# Changing a helical minibinder against arsenate reductase ArsC

The starting design was an 86-residue minibinder that laid its second helix across a largely helical face of the target, the gammaproteobacterial arsenate reductase ArsC.

Target sequence: MKILFVCAGNHCSSILSEAITNFADDPRLQAASVASQDRCEVHPLSLQFLQQAGIPTGNLKSQSWDELTNFHPDVVMAVNQSVDENSYPHWLDNSIKLRWNLDDPSSKQGSALQIKVAFLACLNDILCRTHEILDLDLENLTPDALKHAFMELGAEV

Starting binder sequence: SVEELLEINEENQDEFMELLAEIAGQGVDLNNDEDFENMTPMQRMTVKLFKMRIDAFKEAAEAEGIDEDAMEEILEMMERLIGLLQ

Backbone model:
Amino acid sequence: MKILFVCAGNHCSSILSEAITNFADDPRLQAASVASQDRCEVHPLSLQFLQQAGIPTGNLKSQSWDELTNFHPDVVMAVNQSVDENSYPHWLDNSIKLRWNLDDPSSKQGSALQIKVAFLACLNDILCRTHEILDLDLENLTPDALKHAFMELGAEV
Amino acid sequence: SVEELLEINEENQDEFMELLAEIAGQGVDLNNDEDFENMTPMQRMTVKLFKMRIDAFKEAAEAEGIDEDAMEEILEMMERLIGLLQ
């Protein structure tokens, strides 16, 4: 099963989601991420905290829609509320569209420690969600059953 | 602050502790480097994130000047949870 994580700049929440999901190293689940708006540089703290968690970061980059036309996701997961689903290209028309409303740690203002706490909370949230997905019978679910299962785990339409 | 750390972790604490308990049920020592290298990627991420949360808690306590004895009691409770997972 393939998940495409979407956020506006593909610099934080969607990068974190891709990195954690793929690091689980389960052949039933593969992830990529994309910017719904213009690409940008991956947030330095996204890379720093992933590295501290022991997750490789060398292949993480902000990507445009055109770079992912061969990925063929089963699920398109918007990872925050800023994502406009009307911006999705037509080659995604048959993909399941869902939403994780993650708190975006890159928008957190405050001390360095407050920002660190926001990143750790986001990483922990993604880890728990990934674990729940991997407990599903991913190879035997129909598209409708898969959508329902994700919604039971807290994804939104 | 320490209070902010405790509040932020409350919603996910039970689910996260269940992940740690699964690791401990497999007989893995969270403080042994060889056992850590033998963990699955999910287990390693879980342990690393837990340790990063403990480190953030220590940073917050130091910044607020929390008493060393009180801080040691809290850290010992967290370490006993890890030890129960051994």
């Amino acid at each position: 099963m393939k998940i495409l994580f979407v956020c506006a700049g593909n610099h934080c929440s969607s990068i974190l989601s891709e990195a954690i999901t793929n690091f689980a190293d389960d052949p039933r689940l593969q992830a990529a991420s994309v910017a719904s708006q213009d690409r940008c540089e991956v947030h330095p703290l996204s890379l720093q905290f992933l590295q501290q968690a022991g997750i490789p970061t060398g292949n993480l980059k902000s990507q445009s829609w055109d770079e992912l036309t061969n990925f063929h996701p089963d699920v398109v997961m918007a990872v925050n509320q800023s994502v406009d689903e009307n911006s999705y290209p037509h080659w995604l028309d048959n993909s399941i569209k869902l939403r994780w409303n993650l708190d975006d740690p890159s928008s957190k203002q405050g001390s360095a420690l407050q920002i660190k706490v926001a990143f750790l909370a986001c990483l922990n949230d993604i880890l728990c969600r990934t674990h729940e997905i991997l407990d599903l019978d991913l190879e035997n679910l129909t598209p409708d059953a898969l959508k329902h299962a994700f919604m039971e785990l807290g994804a939104e339409v | 602050s320490v209070e902010e750390l405790l509040e932020i972790n409350e919603e996910n604490q039970d689910e996260f502790m269940e992940l740690l308990a699964e690791i401990a049920g497999q007989g893995v020592d969270l403080n042994n480097d060889e056992d850590f290298e033998n963990m699955t990627p999910m287990q390693r991420m879980t342990v690393k994130l837990f340790k990063m949360r403990i480190d953030a808690f220590k940073e917050a306590a130091e910044a607020e000047g929390i008493d060393e004895d009180a801080m040691e009691e809290i850290l010992e409770m967290m370490e006993r949870l890890i030890g129960l997972l051994q």

The binder's Pro41, Met42, Met45, Leu49 and Met52 covered a mostly nonpolar patch that included the target's Phe23, Ala24, Leu120 and Leu127. Binder Arg53 hydrogen-bonded to target Asn124, and binder Glu59 formed a salt bridge with target Lys116. The first helix added contacts alongside.

All structures and binding effects described here were model predictions, not experimental findings. Each mutant carried several binder changes and was compared with the working design, the best one so far.

## p.Ile8Phe, p.Glu15Arg and p.Arg53Leu

With these changes, the binder was predicted to bind far more readily. Binder Leu53 kept the contact with target Leu120 but gave up the hydrogen bond to Asn124. Replacing binder Glu15 removed a negative charge near target Glu132, and neither Arg15 nor Phe8 held a steady contact. The pose shifted, bringing Glu73 and Ile74 of the binder's third helix against target Val117. Less repulsion and a more nonpolar interface may both have helped. This mutant became the working design.

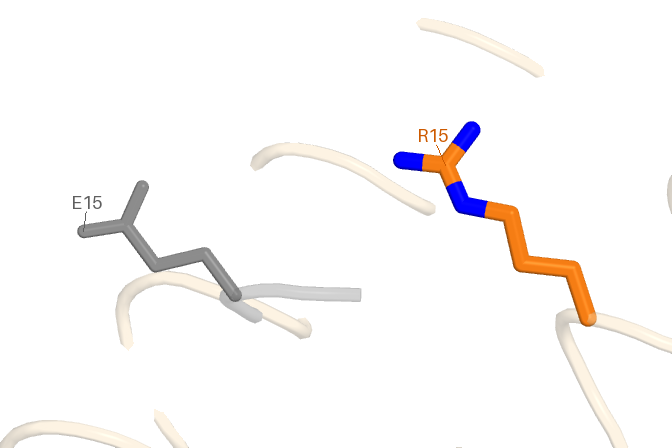
The p.Glu15Arg site is shown with the old binder laid onto the new pose, the old side chain gray and the new orange; target residues, blue in close-ups, are too distant to appear. In every panel, a dashed line is a polar contact in that particular model; the description keeps to bonds found in a majority of the models.

## p.Asn12Gln, p.Met42Leu and p.Met77Glu

Set against the working design, this mutant showed far inferior predicted binding. Binder Leu42 lost methionine's reach to target Thr130, His131 and Leu134. Binder Met77 had lain against target Leu120, Ala121 and Asn124, whereas Glu77 made no steady contact, suggesting that a charge suited this site poorly. Binder Gln12 gained hydrogen bonds in the shifted pose, but the changes were discarded.

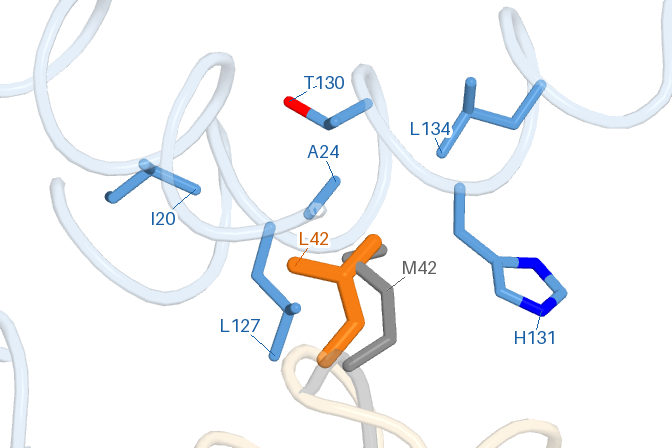
The p.Met42Leu change is shown with target Ile20, Ala24, Leu127, Thr130, His131 and Leu134.

## p.Arg44Lys, p.Ala56Ser and p.Met77Asp

This mutant was modelled as a much weaker binder and was dropped. Binder Asp77, short and charged, lost all of methionine's contacts, a likely cause as the pose moved again. Binder Ser56 gained a hydrogen bond to target Lys116, while position 44 stayed out of contact.

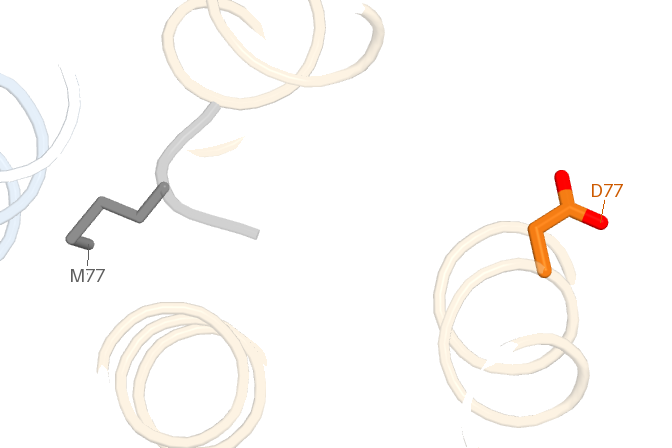
The p.Met77Asp site is shown with the old binder laid onto the new pose and no target residue near enough to draw.

## p.Pro41Val, p.Glu59Arg and p.Ala60Asp

Put simply, the binder was predicted to stick about as before, so the working design stayed. Binder Val41 preserved proline's contacts with target Phe23 and Ala24, and Asp60 met target Leu113. Binder Arg59 replaced the salt bridge with a like charge near target Lys116, but binder Asp55 now paired with that lysine, perhaps compensating.

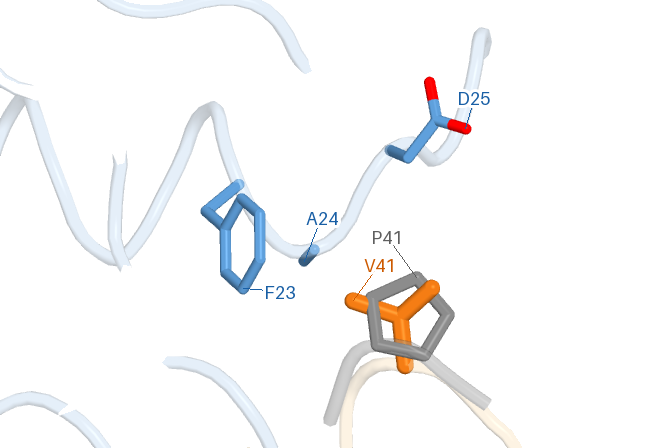
The p.Pro41Val change is shown with target Phe23, Ala24 and Asp25.

## p.Leu53Ile, p.Glu59Leu and p.Ile74Val

Once these changes were made, binding was expected to decrease sharply, and they were rejected. Binder Ile53 still touched target Leu120. Binder Leu59 retained target Leu113 but could not pair with Lys116, and the shorter Val74 lost target Val117. The mutant with Arg59 had tolerated losing the original salt bridge, so side-chain fit at 53 or 74 may have mattered too.

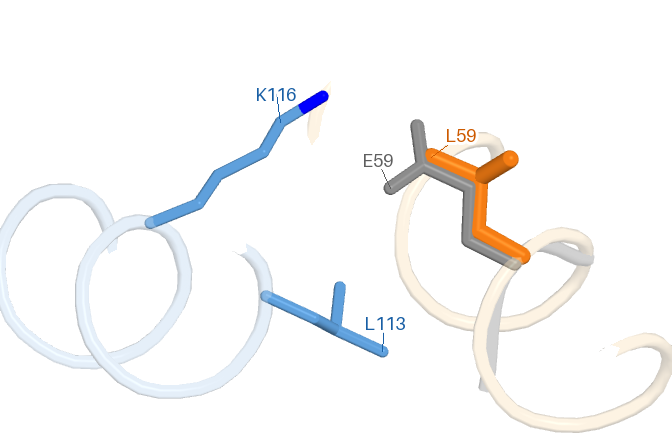
The p.Glu59Leu change is shown with target Leu113 and Lys116.

## p.Met45Tyr, p.Lys48Tyr and p.Met77Phe

In the prediction, this mutant came out far behind and was abandoned. It could not be placed reliably on the target, so its contacts were unknown. Binder Met45 had nestled among target Ile20, Phe23, Ile55 and Leu127, and Lys48 had met target Ala53. Rigid rings at these positions and at 77 may have been too bulky.

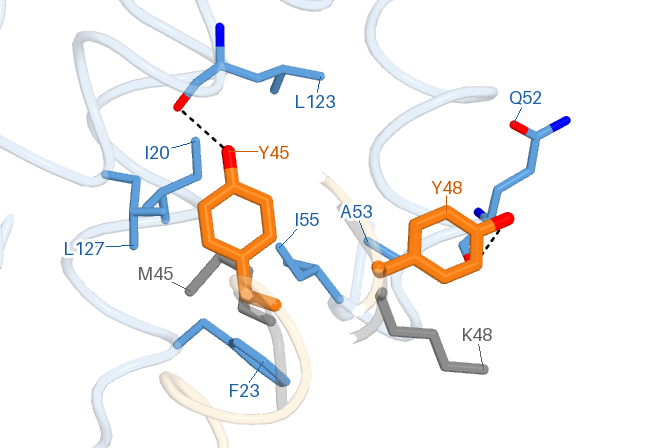
The p.Met45Tyr and p.Lys48Tyr changes are shown with target Ile20, Phe23, Gln52, Ala53, Ile55, Leu123 and Leu127.

## p.Leu49Ile, p.Leu81Arg and p.Leu84Tyr

So changed, the binder was predicted to bind much less readily. Binder Ile49 only grazed target Leu123, where leucine had rested firmly. Binder Arg81 hydrogen-bonded to target Asn124 and reached Leu127, while binder Tyr84 lost Leu127 and bonded to Glu132. Polar groups are costly to remove from water, which may have outweighed the new bonds. None of the changes was kept.

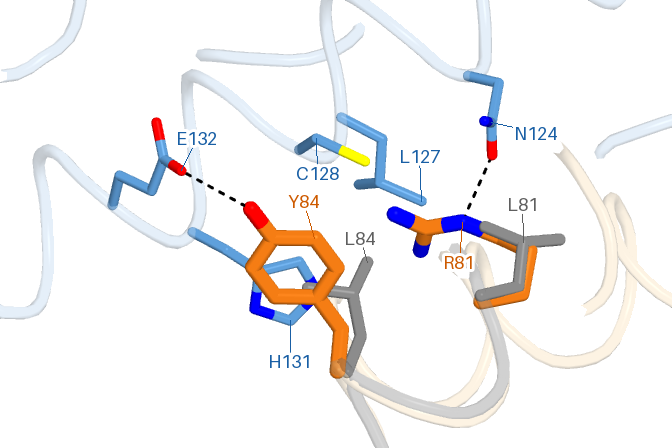
The p.Leu84Tyr and p.Leu81Arg changes are shown with target Asn124, Leu127, Cys128, His131 and Glu132.

## p.Leu49Phe, p.Leu53Ala and p.Ala56Ser

Compared with the working design, this mutant had far inferior computed binding and was set aside. Binder Phe49 reached further, to target Ile20, Ala53, Ile55 and Leu127. However, binder Ala53 scarcely met target Leu120, Ser56 remained marginal, and the shifted third helix lost Val117. The extra contacts possibly came at the expense of overall fit.

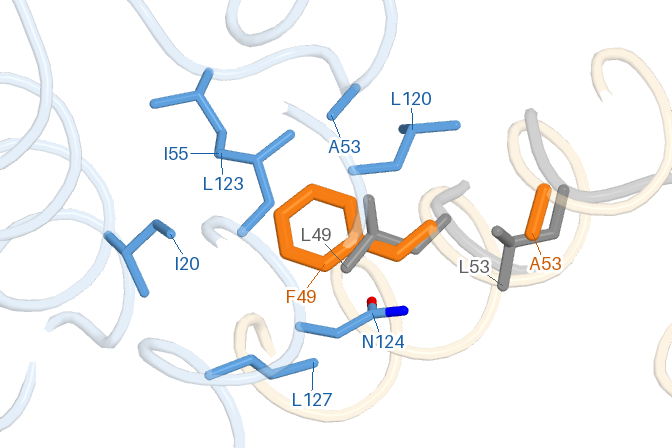
The p.Leu49Phe and p.Leu53Ala changes are shown with target Ile20, Ala53, Ile55, Leu120, Leu123, Asn124 and Leu127.

## p.Pro41Arg, p.Arg44Leu and p.Leu81Phe

This mutant was a much weaker binder in the model and was not retained. Binder Arg41 exchanged contact with target Ala24 for a salt bridge to Asp25, and Leu44 made no steady contact. Binder Phe81 lost leucine's contact with target Asn124. An exposed ion pair may have been poor compensation for close packing.

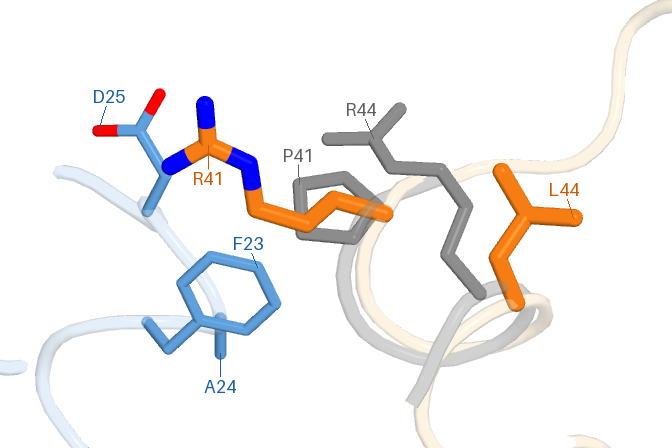
The p.Pro41Arg and p.Arg44Leu changes are shown with target Phe23, Ala24 and Asp25.

## p.Pro41Met, p.Ala60Gln and p.Leu84Asn

These changes were predicted to make the binder stick far less tightly, and they were discarded. Binder Met41 kept target Phe23 and Ala24, and Gln60 met target Leu113. Polar Asn84, however, lost target Leu127, Cys128 and His131. The pose shifted, plausibly because the binder's third helix had lost a nonpolar anchor.

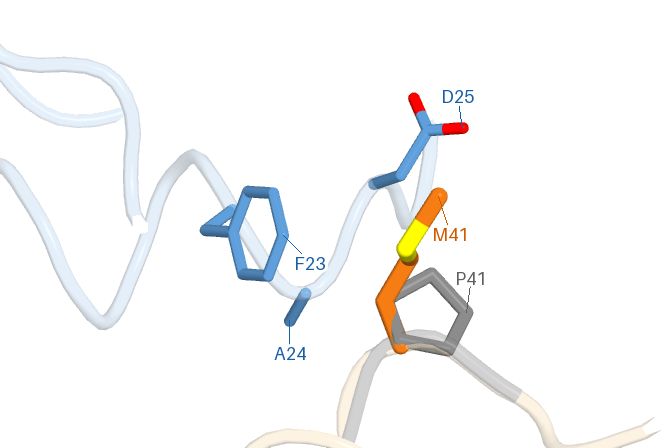
The p.Pro41Met change is shown with target Phe23, Ala24 and Asp25.

## p.Lys48Gln, p.Leu49Val and p.Leu84Val

With these changes, binding was expected to stay roughly level, and the working design stood. Binder Gln48 kept target Ala53, and Val49 exchanged target Leu123 for Leu127. Binder Val84 lost Leu127 but retained target Cys128 and His131, suggesting that a smaller nonpolar group could serve there.

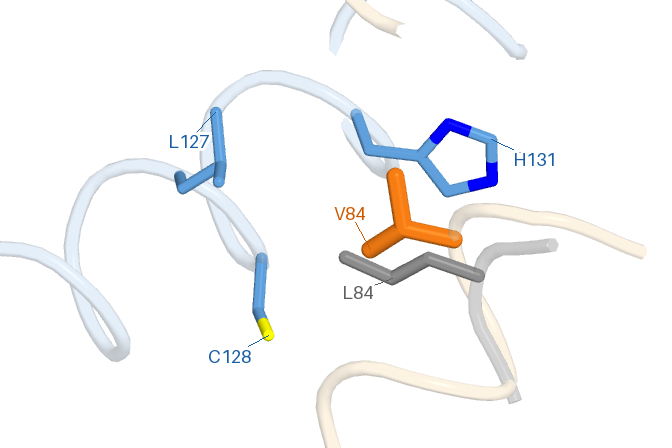
The p.Leu84Val change is shown with target Leu127, Cys128 and His131.

## p.Lys48Met, p.Met52Gln and p.Glu59Asp

This mutant came out about level in the prediction and was not adopted. Binder Met48 kept target Ala53. Binder Gln52 retained the target's Gln52 and Leu120 but lost its Phe49 and Ala53. Binder Asp59 lost the salt bridge with nothing replacing it, implying that the pairing was dispensable.

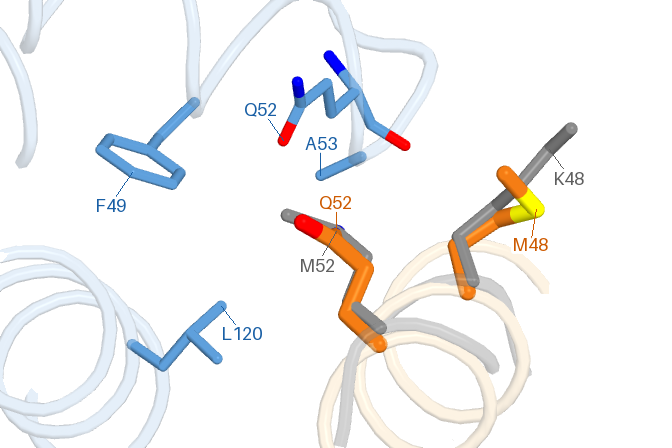
The p.Met52Gln and p.Lys48Met changes are shown with target Phe49, Gln52, Ala53 and Leu120.

## p.Asn31Asp, p.Thr40Ser and p.Thr46Ile

The changed binder was predicted to bind much as before, leaving the working design in place. Binder loop positions 31 and 40 had no steady target contact in either form. Binder Ile46 made firmer contact with target Leu127 than threonine had, without evident benefit.

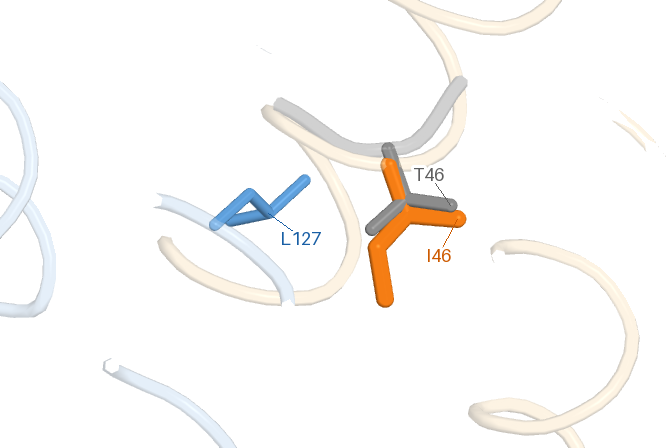
The p.Thr46Ile change is shown with target Leu127.

## p.Leu53Phe, p.Met77Tyr and p.Arg80Lys

Set beside the working design, this mutant showed far inferior modelled binding and was rejected. Binder Phe53 kept target Leu120 and added Asn124, while Tyr77 kept Ala121 and Asn124 but lost Leu120. Binder Lys80, like arginine, only brushed the target. Two rings may have crowded the same stretch of target helix.

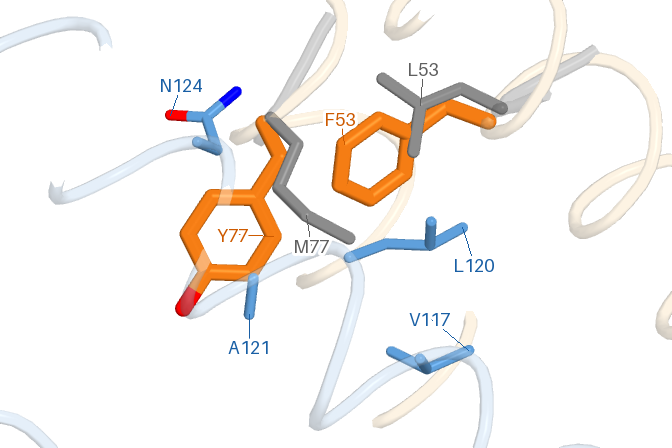
The p.Met77Tyr and p.Leu53Phe changes are shown with target Val117, Leu120, Ala121 and Asn124.

## p.Pro41Ile, p.Met42Arg and p.Met45Val

This mutant was predicted to be a weaker binder and was dropped. Binder Ile41 only skimmed target Phe23, Arg42 lost target Leu127, Thr130 and Leu134, and the short Val45 lost Ile20 and Leu127. Thinner coverage of this nonpolar patch probably outweighed new hydrogen bonds elsewhere.

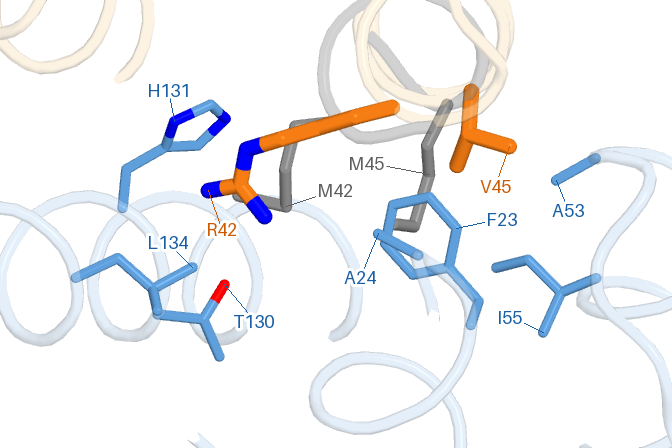
The p.Met42Arg and p.Met45Val changes are shown with target Phe23, Ala24, Ala53, Ile55, Thr130, His131 and Leu134.

## p.Met45Phe, p.Ala70Glu and p.Met77Leu

In short, the binder was expected to stick far less tightly, and the changes were not kept. Binder Phe45 retained methionine's partners and added target Ala53, but neither Glu70 nor Leu77 held a steady contact in the shifted pose. Since leucine is also nonpolar, position 77 seemed to need methionine's length and flexibility.

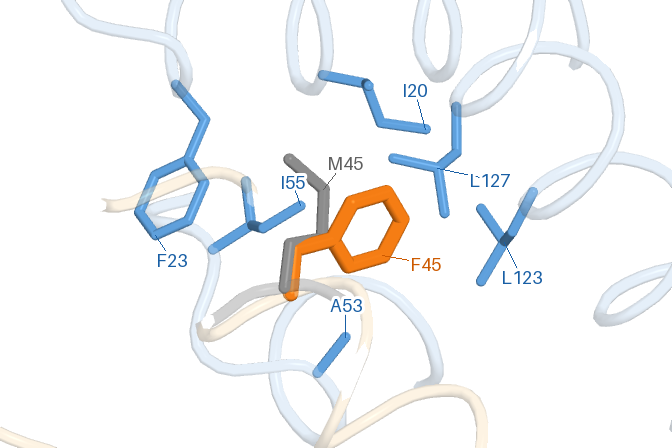
The p.Met45Phe change is shown with target Ile20, Phe23, Ala53, Ile55, Leu123 and Leu127.

## p.Leu20Ile, p.Met39Tyr and p.Met45Phe

After these changes, predicted binding fell steeply, so the working design remained. Binder positions 20 and 39 had no steady target contact. Binder Phe45 again added target Ala53, and the third helix again lost target Val117. The ring may have displaced the binder, although the other changes could have disturbed its fold.

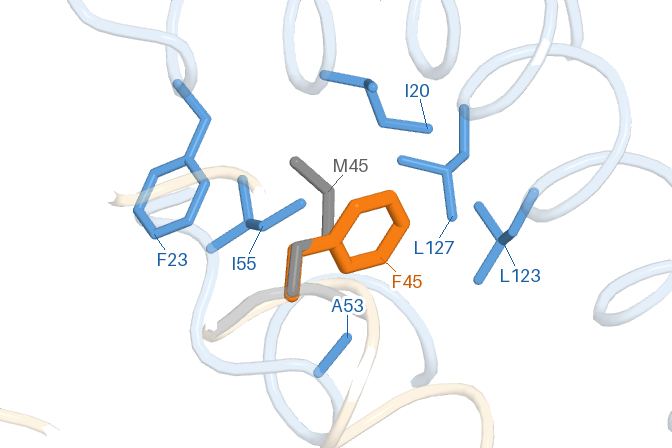
The p.Met45Phe change is shown in this mutant with target Ile20, Phe23, Ala53, Ile55, Leu123 and Leu127.

## p.Asn12Gln, p.Asn31Asp and p.Ala63Lys

This mutant came out ahead in predicted binding and became the working design. None of these binder positions held a steady target contact before or after, so the contacts did not explain the gain. Gln12 and Asp31 had each appeared earlier in mutants that brought no improvement, but that did not establish Lys63 as the cause.

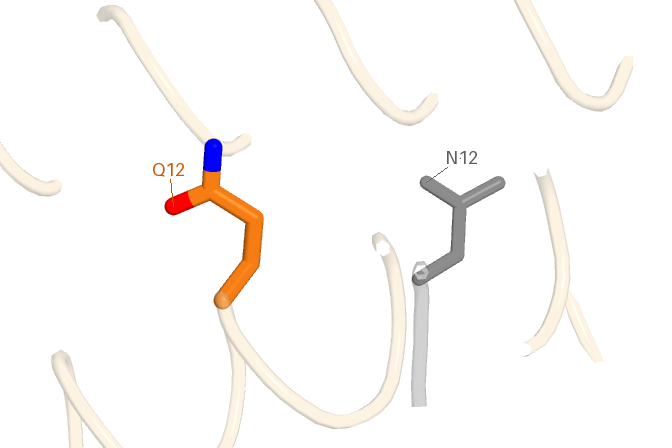
The p.Asn12Gln site is shown with the old binder laid onto the new pose and no target residue close enough to draw.

## What the predictions favored

The best design combined p.Ile8Phe, p.Asn12Gln, p.Glu15Arg, p.Asn31Asp, p.Arg53Leu and p.Ala63Lys. It was predicted to bind far better than the starting design, through a confidently modelled interface.

Final binder sequence: SVEELLEFNEEQQDRFMELLAEIAGQGVDLDNDEDFENMTPMQRMTVKLFKMLIDAFKEAAEKEGIDEDAMEEILEMMERLIGLLQ

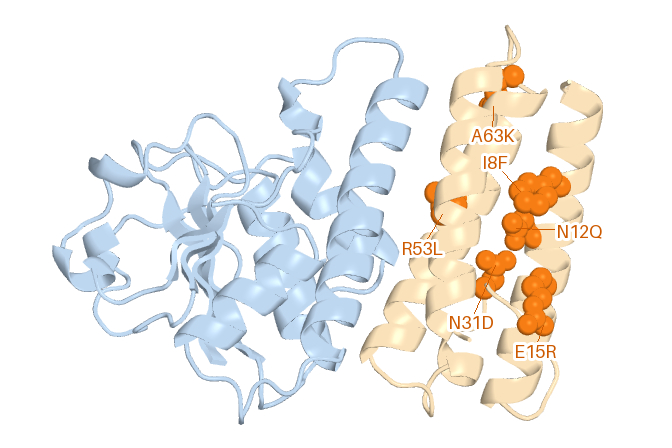
The final complex is shown with the target pale blue, the binder pale orange and side chains differing from the start as orange spheres.

Because changes came in groups, preferences at single positions remained inferences. The predictions favored flexible nonpolar side chains along the binder's second and third helices: Met42 and Met45 over the target patch around Ala24 and Leu127, and Met77 against target Leu120, Ala121 and Asn124. Every mutant replacing one of these methionines fared worse. Binder Leu53, Ile74 and Leu81 were also favored, facing target Leu120, Val117 and Asn124 respectively.

Compact nonpolar residues suited binder positions 41 (proline or valine) and 49 and 84 (leucine or valine), while 48, 52 and 59 accepted more varied chemistry. The predictions argued against aromatic rings at 45, 49, 53 or 77, charges at 42, 77 or 81, and trading close nonpolar contact for extra hydrogen bonds or salt bridges.